The starting design is a nanobody of 116 residues, set against a lipoprotein from Vibrio.

Target sequence: MKKIQRSVLALSLLGLIAGCQLTASEPLQPTANQDIIESAKNELDGIEELEVSDEGVITFTQRLRTPGTYWIPARIKELSYDISCVQLSYFIDRGMVVKSAFLGARGRVEYYDMERCMKDTPFQ

Starting design: QLQLVESGGGLVQAGGSMRLSCAASGTTDQYYMGWHRQAPGKQRELVAKILFRFPYYDDSVKGRFTISRDNTKNTVYLQMNSLKVEDTAVYYCAALSLEGPLYTYWGQGTQVTVSS

Here is the predicted structure of the unmutated complex.
């Protein structure tokens, strides 16, 4: 049983990011209260690219529109930062998390909370 | 190839308003659409951009300018209010591809002159 403790500790450190190696982005936990989450659902209602979860995650989803195109890391970073830290800053500042999913070739998922928005440099 | 044509520029008195239009030759859904400006002797600078329905403004125009788009007309607008002499520039419409390979389409520009 003592040897299991050491194995669990190692797995806990590595198992937090299942298959997506966002080195700066461990699982982000929303801290927003229900009033803020309900406000996001009401204000963002009807924006088809956005979904708001009960847990306080705003998901922005974009997929490639043209055959033969691909996502570019710098564009993904620019778009995810702009959506999260500029456009949805009201909700980020109040404890919501923004998940930006870029579907298709070379796509990836980016997560932002207030701490990451403050650390990241815009327009890189 | 996407072609962009600006219109609506001209002479306006300080404190006045003007609306610029950018007509695109096709759908703009896959582009970061924006307005840039270049005053004589200065570098071209971003004024406003719109990603889907999300506008962004340079601090110098925030609260005075409004970018919008009408996808049924493939047109992007820049409503400019409370104009100042320092807003005098050639205004360019731009379409930046969201997807690789990356490229930018530019319009030919429209002159905006704000007189005191």
């Amino acid at each position: 049983m003592k040897k299991i403790q050491r194995s669990v500790l190692a797995l806990s450190l590595l198992g937090l990011i299942a298959g997506c190696q966002l080195t700066a982005s461990e699982p982000l936990q929303p801290t927003a209260n229900q009033d803020i989450i309900e406000s996001a659902k009401n204000e963002l209602d009807g924006i088809e690219e956005l979904e708001v979860s009960d847990e306080g995650v705003i998901t922005f989803t974009q997929r490639l529109r043209t055959p033969g195109t691909y996502w570019i890391p710098a564009r993904i970073k620019e778009l995810s930062y702009d959506i999260s830290c500029v456009q949805l800053s009201y909700f980020i500042d109040r404890g919501m998390v923004v998940k930006s999913a870029f579907l298709g070739a070379r796509g990836r998922v980016e997560y932002y909370d207030m701490e990451r928005c403050m650390k990241d440099t815009p327009f890189q | 190839q996407l072609q962009l044509v600006e219109s609506g520029g001209g002479l306006v008195q300080a404190g006045g308003s003007m609306r610029l239009s950018c007509a695109a030759s096709g759908t703009t859904d896959q582009y970061y659409m924006g307005w840039h400006r270049q005053a004589p002797g200065k570098q071209r600078e971003l004024v406003a951009k719109i990603l889907f329905r999300f506008p962004y403004y340079d601090d110098s125009v925030k609260g005075r300018f409004t970018i919008s788009r009408d996808n049924t007309k493939n047109t992007v607008y820049l409503q400019m209010n409370s104009l100042k002499v320092e807003d005098t520039a050639v205004y360019y419409c731009a379409a930046l591809s969201l997807e690789g390979p990356l490229y930018t389409y530019w319009g030919q520009g429209t002159q905006v002159t704000v007189s005191s």

Every structure and outcome here is a model's prediction, and none comes from an experiment. Numbering runs sequentially along each chain, with no antibody scheme.

All three binding loops reach the target. In CDR1, Asp29 and Gln30 rest against target Arg65, and Tyr32 hydrogen bonds to target Asp82. CDR2 lays Leu51 on the target's helical Leu79 and Ile83, and Phe54 among target Ile47, Leu50, Ile83 and Gln87. CDR3 follows the target loop from Leu64 to Ile72. Each new design is made from the best design so far and compared with it.

Q: Where does Tyr56Phe, in CDR2, belong: stronger binder, weaker binder, or no change?

A: Stronger binder, by a large predicted margin. Tyrosine only grazes target Val86 and Gln87, whereas phenylalanine settles against both and against Asp82. Binder Lys49 also gains a salt bridge to target Asp82, though binder Arg53 loses a hydrogen bond. Shedding the hydroxyl probably lets the ring sit closer to the helix. We carry Phe56 forward.

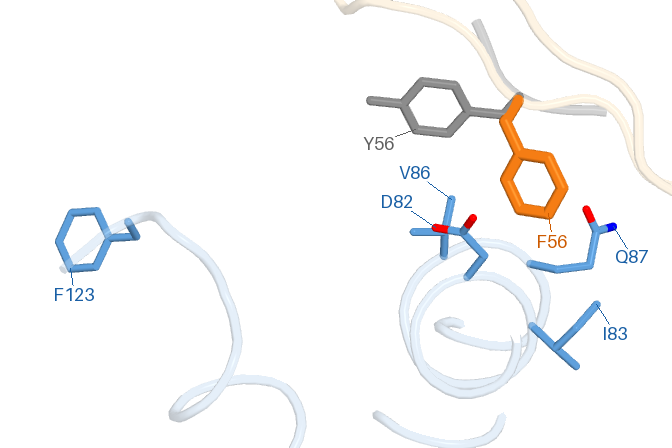
Tyr56Phe, with the old side chain gray, the new one orange, and target residues including Asp82, Val86 and Gln87 blue. Throughout, dashed lines are the polar contacts of just the one model drawn; the description keeps to bonds found in a majority of the models.

Q: Does Gly100Ile, in CDR3, raise binding?

A: It doesn't; it lowers predicted binding sharply. Glycine makes a backbone-to-backbone hydrogen bond with target Tyr70, and with isoleucine the nanobody cannot be placed reliably. A branched side chain may prevent that close approach, so Gly100 stays.

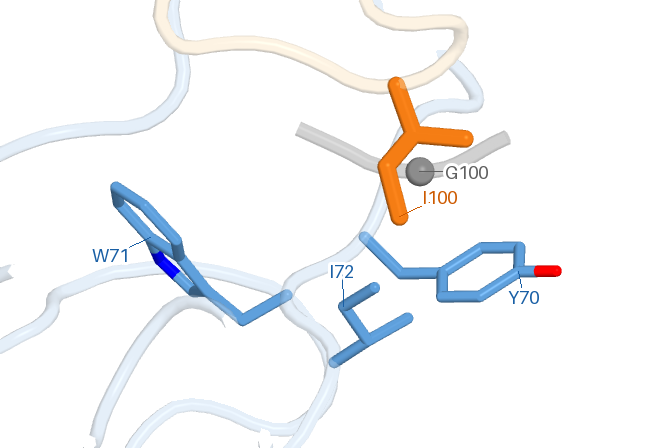
Gly100Ile beside target Tyr70, Trp71 and Ile72.

Q: So if I introduce Lys49His in CDR2, does binding go down?

A: Yes, it is predicted to drop steeply. Lysine forms salt bridges with target Glu78 and Asp82, while histidine hardly reaches Asp82. Other contacts shift too, but the likely cause is that a shorter, mostly neutral side chain cannot satisfy two acids. We keep Lys49.

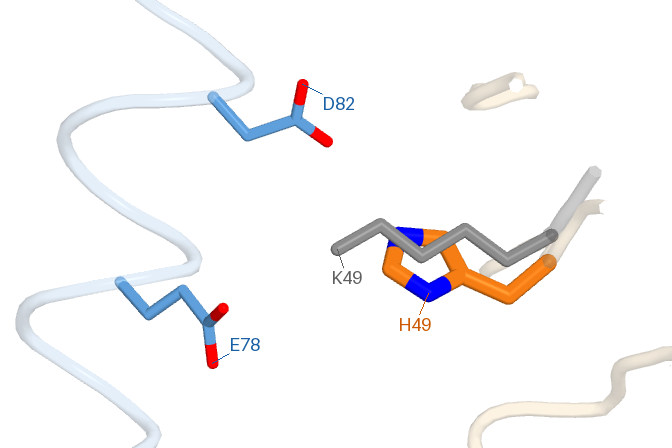
Lys49His with target Glu78 and Asp82.

Q: Does Phe54Leu, in CDR2, improve complementarity with the target?

A: No, modelled binding worsens greatly. In the best design so far, the ring lies against target Ile83 and Gln87. Leucine touches these as well as target Ile47 and Leu50, so its contacts do not explain the loss. Phe54 stays.

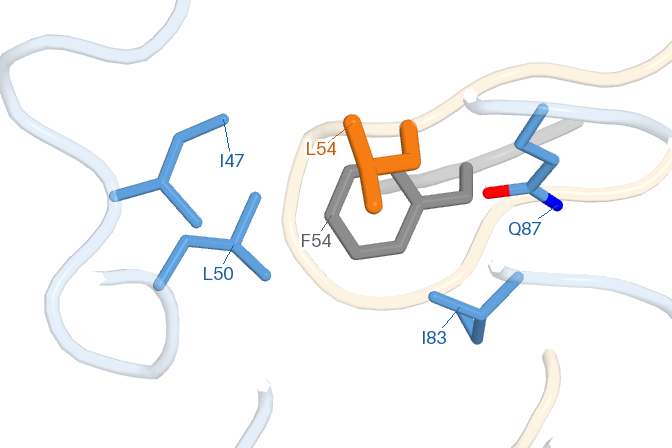
Phe54Leu among target Ile47, Leu50, Ile83 and Gln87.

Q: Which bin takes Phe52Gln, also in CDR2: stronger, weaker, or no change?

A: No change to speak of is predicted. Phenylalanine leans on target Phe60 and Gln62; glutamine instead meets target Glu49 and hydrogen bonds to Gln62. Polar contacts seem able to stand in for the ring here. With nothing gained, the mutation is set aside.

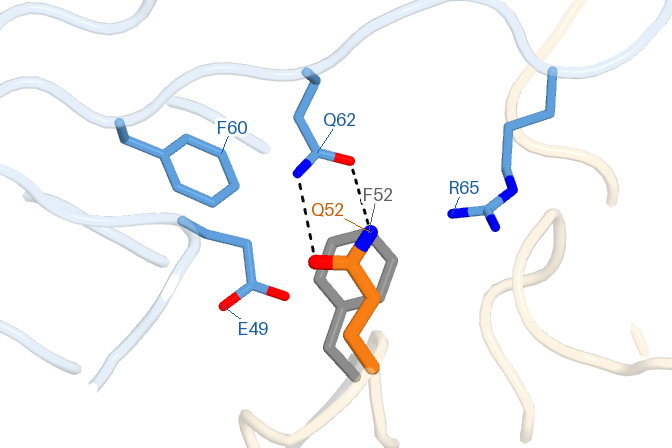
Phe52Gln near target Glu49, Phe60 and Gln62.

Q: Would you say Leu102Thr, in CDR3, raises binding?

A: It doesn't; computed binding falls. Leucine sits against target Ile72, whereas threonine only brushes that residue and target Arg75. The smaller, more polar side chain probably fits this hydrophobic spot less well. We keep leucine.

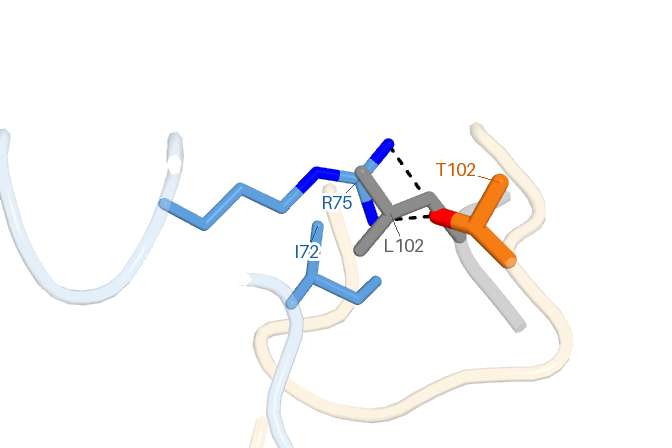
Leu102Thr with target Ile72 and Arg75.

Q: And if I introduce Leu102Met, does binding go down?

A: Yes, it drops in the prediction. Methionine contacts target Ile72 just as leucine does, so the contacts offer no explanation. Perhaps leucine's particular shape matters beyond its hydrophobicity. Leu102 remains.

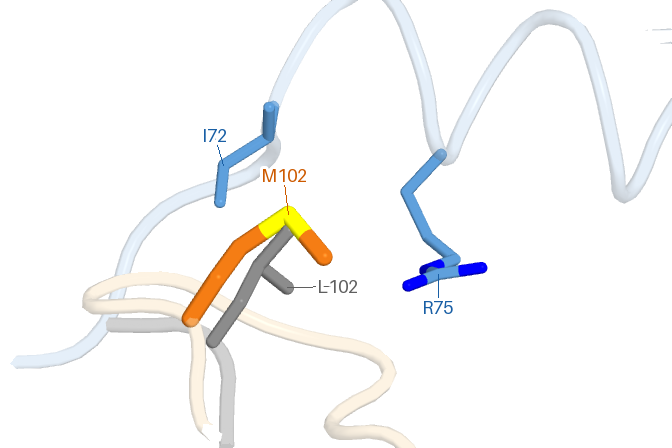
Leu102Met with target Ile72 and Arg75.

Q: Do Phe56Tyr in CDR2 and Leu98Lys in CDR3 together improve the fit?

A: No, predicted binding is far worse, and no dependable pose emerges. Phe56 had lain against target Asp82, Val86 and Gln87, and Leu98 had lightly touched target Trp71, Arg75 and Leu79. Tyrosine has already fared worse at 56, and lysine might be repelled by target Arg75, but we cannot separate their shares. Neither is kept.

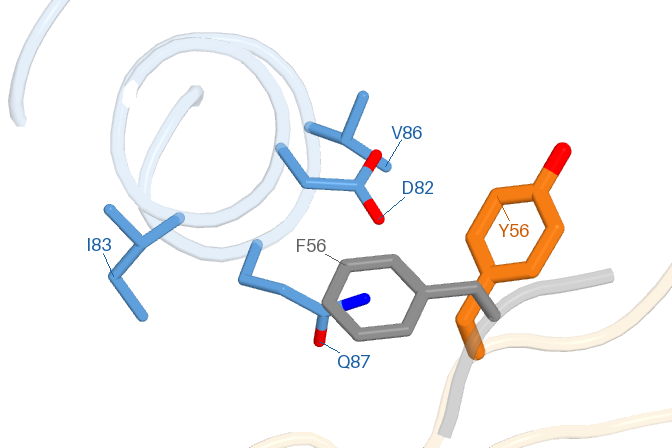
Phe56Tyr beside target Asp82, Ile83, Val86 and Gln87.

Q: How would you sort Phe54Ile: stronger binder, weaker binder, or no change?

A: A much weaker binder, as modelled. Phenylalanine rests on target Ile83 and Gln87, while the isoleucine design has no trustworthy placement. Taken with leucine, this suggests that hydrophobicity alone cannot replace the broad, flat ring. We keep Phe54.

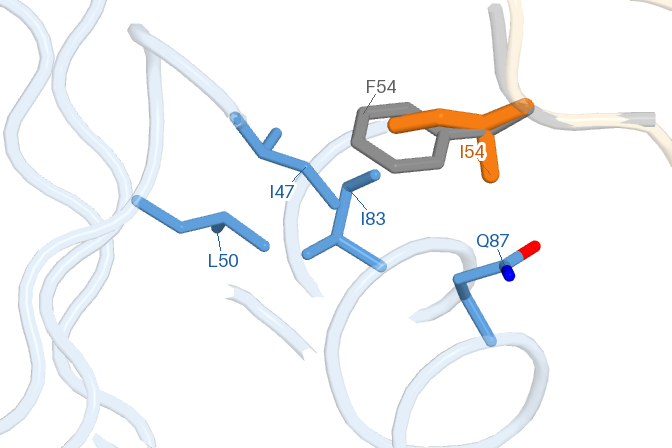
Phe54Ile, laid onto the earlier design's pose, with target Ile47, Leu50, Ile83 and Gln87.

Q: Does Arg53Trp, in CDR2, raise binding?

A: It doesn't; it is expected to lower it. Arginine's salt bridge with target Glu49 gives way to tryptophan lying against target Ile47. Along this target loop, the charge pair appears to be worth more than the hydrophobic contact, and Arg53 stays.

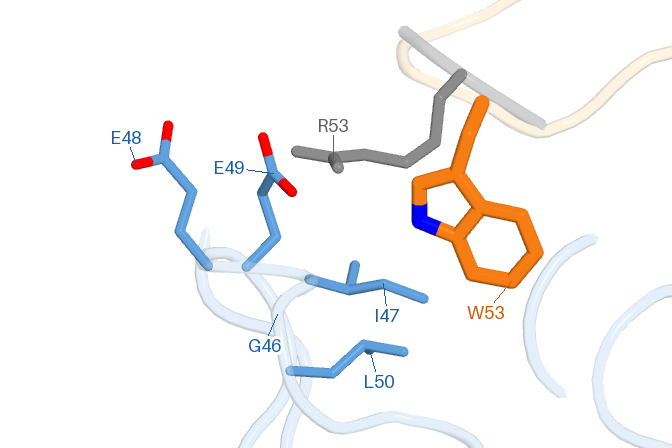
Arg53Trp along target residues Gly46 to Leu50.

Q: So if I introduce Phe52Lys in CDR2 along with Thr104Asp in CDR3, does binding go down?

A: No, predicted binding goes up. Lys52 leaves target Phe60 and Gln62 for Glu49, and Asp104 forms a salt bridge with target Arg75, where threonine had no lasting contact. Binder Leu98 also closes on target Trp71 and Arg75 and pairs its backbone with target Ile72, which binder Leu102 releases. Both new charges face opposite ones, which plausibly helps, but neither mutation can be credited alone. We carry both forward.

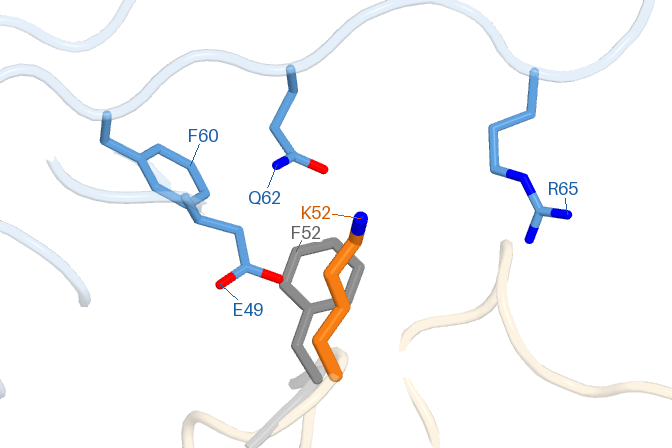
Phe52Lys near target Glu49, Phe60 and Gln62.

Q: Does Glu99Asp, in CDR3, improve complementarity at the interface?

A: No, computed binding worsens severely. Glutamate hydrogen bonds to target Thr69 and the backbone of Arg65 and Thr66, while lying against Leu64, Thr69 and Trp71. Aspartate retains only the packing with target Leu64 and Thr69. The charge is the same, so the missing carbon's worth of reach is probably responsible. Glu99 stays.

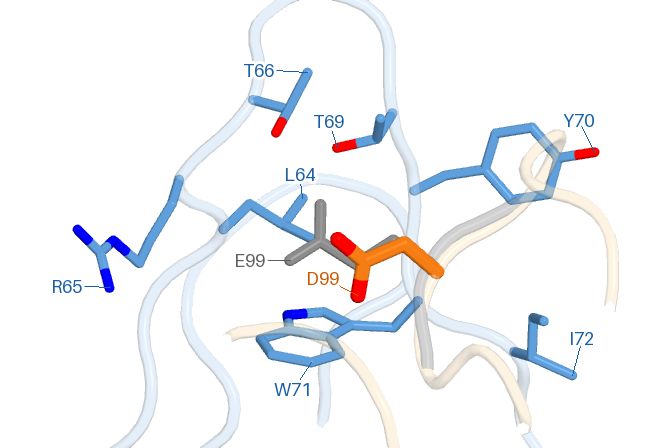
Glu99Asp with target Leu64, Arg65, Thr66, Thr69 and Trp71.

Q: Stronger, weaker, or no change: where does Asp29Tyr, in CDR1, fall?

A: Essentially no change is predicted. Aspartate forms a salt bridge with target Arg65; tyrosine lies against the same arginine and hydrogen bonds to it. The two ways of holding it seem about equal, and we keep Asp29.

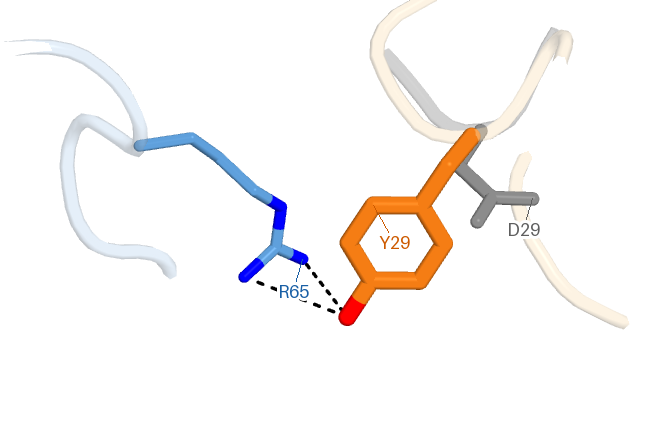
Asp29Tyr beside target Arg65.

Q: Does Tyr32Phe, also in CDR1, raise binding?

A: It doesn't; modelled binding is about flat. Removing the hydroxyl removes a hydrogen bond to target Asp82, and the ring rests on target Leu79. Either the packing compensates or the bond contributes little. Tyr32 remains.

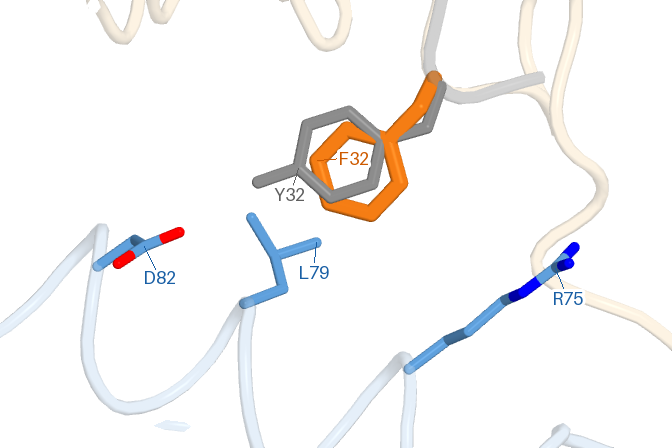
Tyr32Phe with target Arg75, Leu79 and Asp82.

Q: If I introduce Tyr32Asn instead, does binding go down?

A: No, it holds roughly steady in the prediction. Asparagine loses the bond to target Asp82 and makes no persistent contact in exchange. That suggests neither the bond nor the ring contributes much. The best design so far is unchanged.

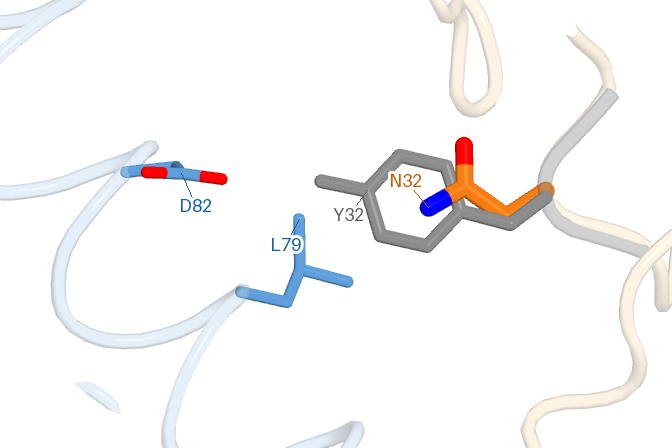
Tyr32Asn with target Leu79 and Asp82.

Q: Does Phe54His make a better match with the target?

A: No, predicted binding worsens a great deal. Phenylalanine now nestles among target Ile47, Glu49, Leu50 and Ile83, whereas histidine merely skims target Gln87. A smaller, polar ring presumably serves this largely hydrophobic patch poorly, so Phe54 stays.

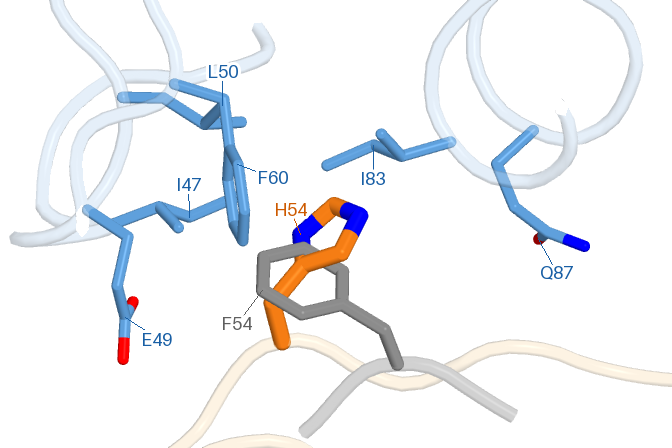
Phe54His among target Ile47, Glu49, Leu50, Ile83 and Gln87.

Q: Into which bin does Tyr32Trp go: stronger binder, weaker binder, or no change?

A: No real change, as computed. Tryptophan trades the hydrogen bond to target Asp82 for contact with target Glu78 and Leu79. With small and large side chains faring alike, this position looks tolerant. We stay with tyrosine.

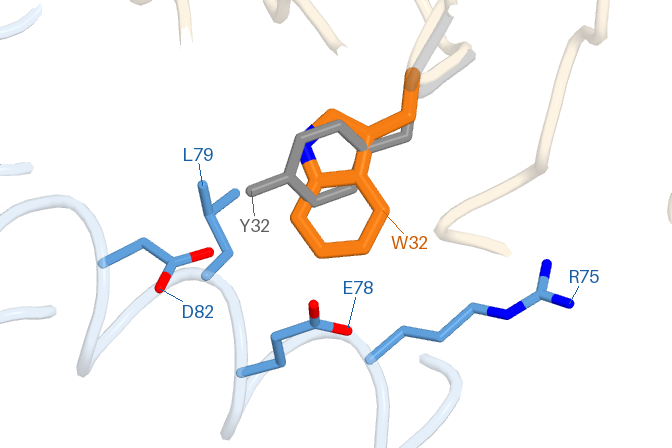
Tyr32Trp beside target Glu78, Leu79 and Asp82.

Q: Would you say Leu51Phe, in CDR2, raises binding?

A: It does, and the predicted gain is large. Leucine touches target Leu79; phenylalanine holds that contact and extends to target Phe60 and Gln62. The larger ring probably fills space between the target's helix and strand. Binder Asp29 and Tyr32 add contacts too, while binder Pro55 and Leu102 each lose one. We carry Phe51 forward.

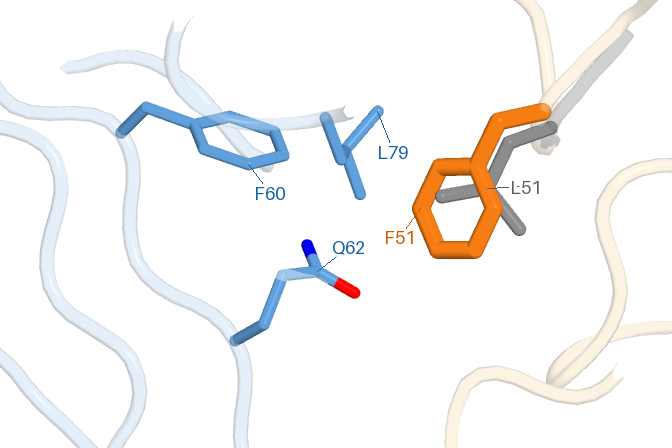
Leu51Phe with target Phe60, Gln62 and Leu79.

Q: So if I introduce Phe54Arg, does binding go down?

A: Yes, modelled binding drops. Arginine stays against target Ile83 and Gln87, hydrogen bonds to the latter and forms a salt bridge with target Glu49, but gives up target Ile47 and Leu50. Binder Lys52 gains a salt bridge to that same glutamate while binder Arg53 loses its own. The new polar contacts apparently cannot repay the loss of the ring, and Phe54 stays.

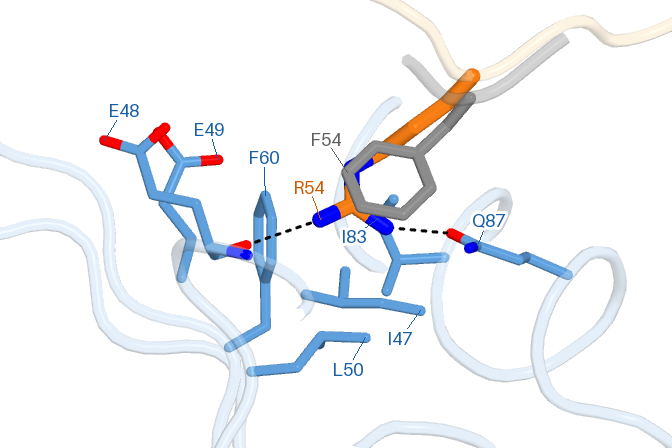
Phe54Arg among target Ile47, Glu49, Leu50, Ile83 and Gln87.

The best design overall carries Leu51Phe, Phe52Lys, Tyr56Phe and Thr104Asp. It is predicted to bind far better than the start, and its interface is modelled with confidence.

Its sequence: QLQLVESGGGLVQAGGSMRLSCAASGTTDQYYMGWHRQAPGKQRELVAKIFKRFPFYDDSVKGRFTISRDNTKNTVYLQMNSLKVEDTAVYYCAALSLEGPLYDYWGQGTQVTVSS

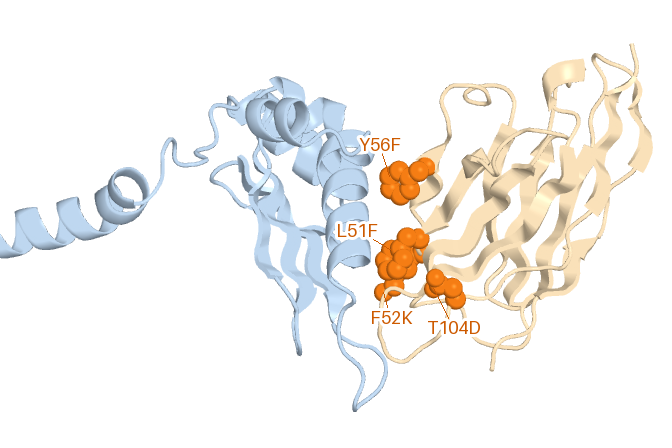
The whole final complex, with the target pale blue, the binder pale orange, and side chains that differ from the start as orange spheres.

What, then, does this target want from a binder? The predictions favor three phenylalanines in CDR2: Phe51 reaching target Phe60 and Leu79, Phe54 among target Ile47, Leu50 and Ile83, and Phe56 against the target helix at Val86. Around them they favor positive charges facing the target's acids, with Lys49 at target Glu78 and Asp82, and Arg53 at target Glu49. Binder Lys52 and Asp104 are favored as a pair, the aspartate meeting target Arg75.

In CDR3 they favor a glutamate at 99, long enough to hydrogen bond into the target loop, and a glycine at 100, where the backbones meet. Leucine is preferred to threonine or methionine at binder position 102, although that comparison precedes the loss of its contact with target Ile72.

Binder positions 29, 32 and 52 appear to leave room for variety. What the predictions counsel against is replacing the ring at 54, even with leucine or isoleucine, restoring the hydroxyl at 56, giving up the charge at 49 or 53, shortening the side chain at 99, or adding bulk at 100.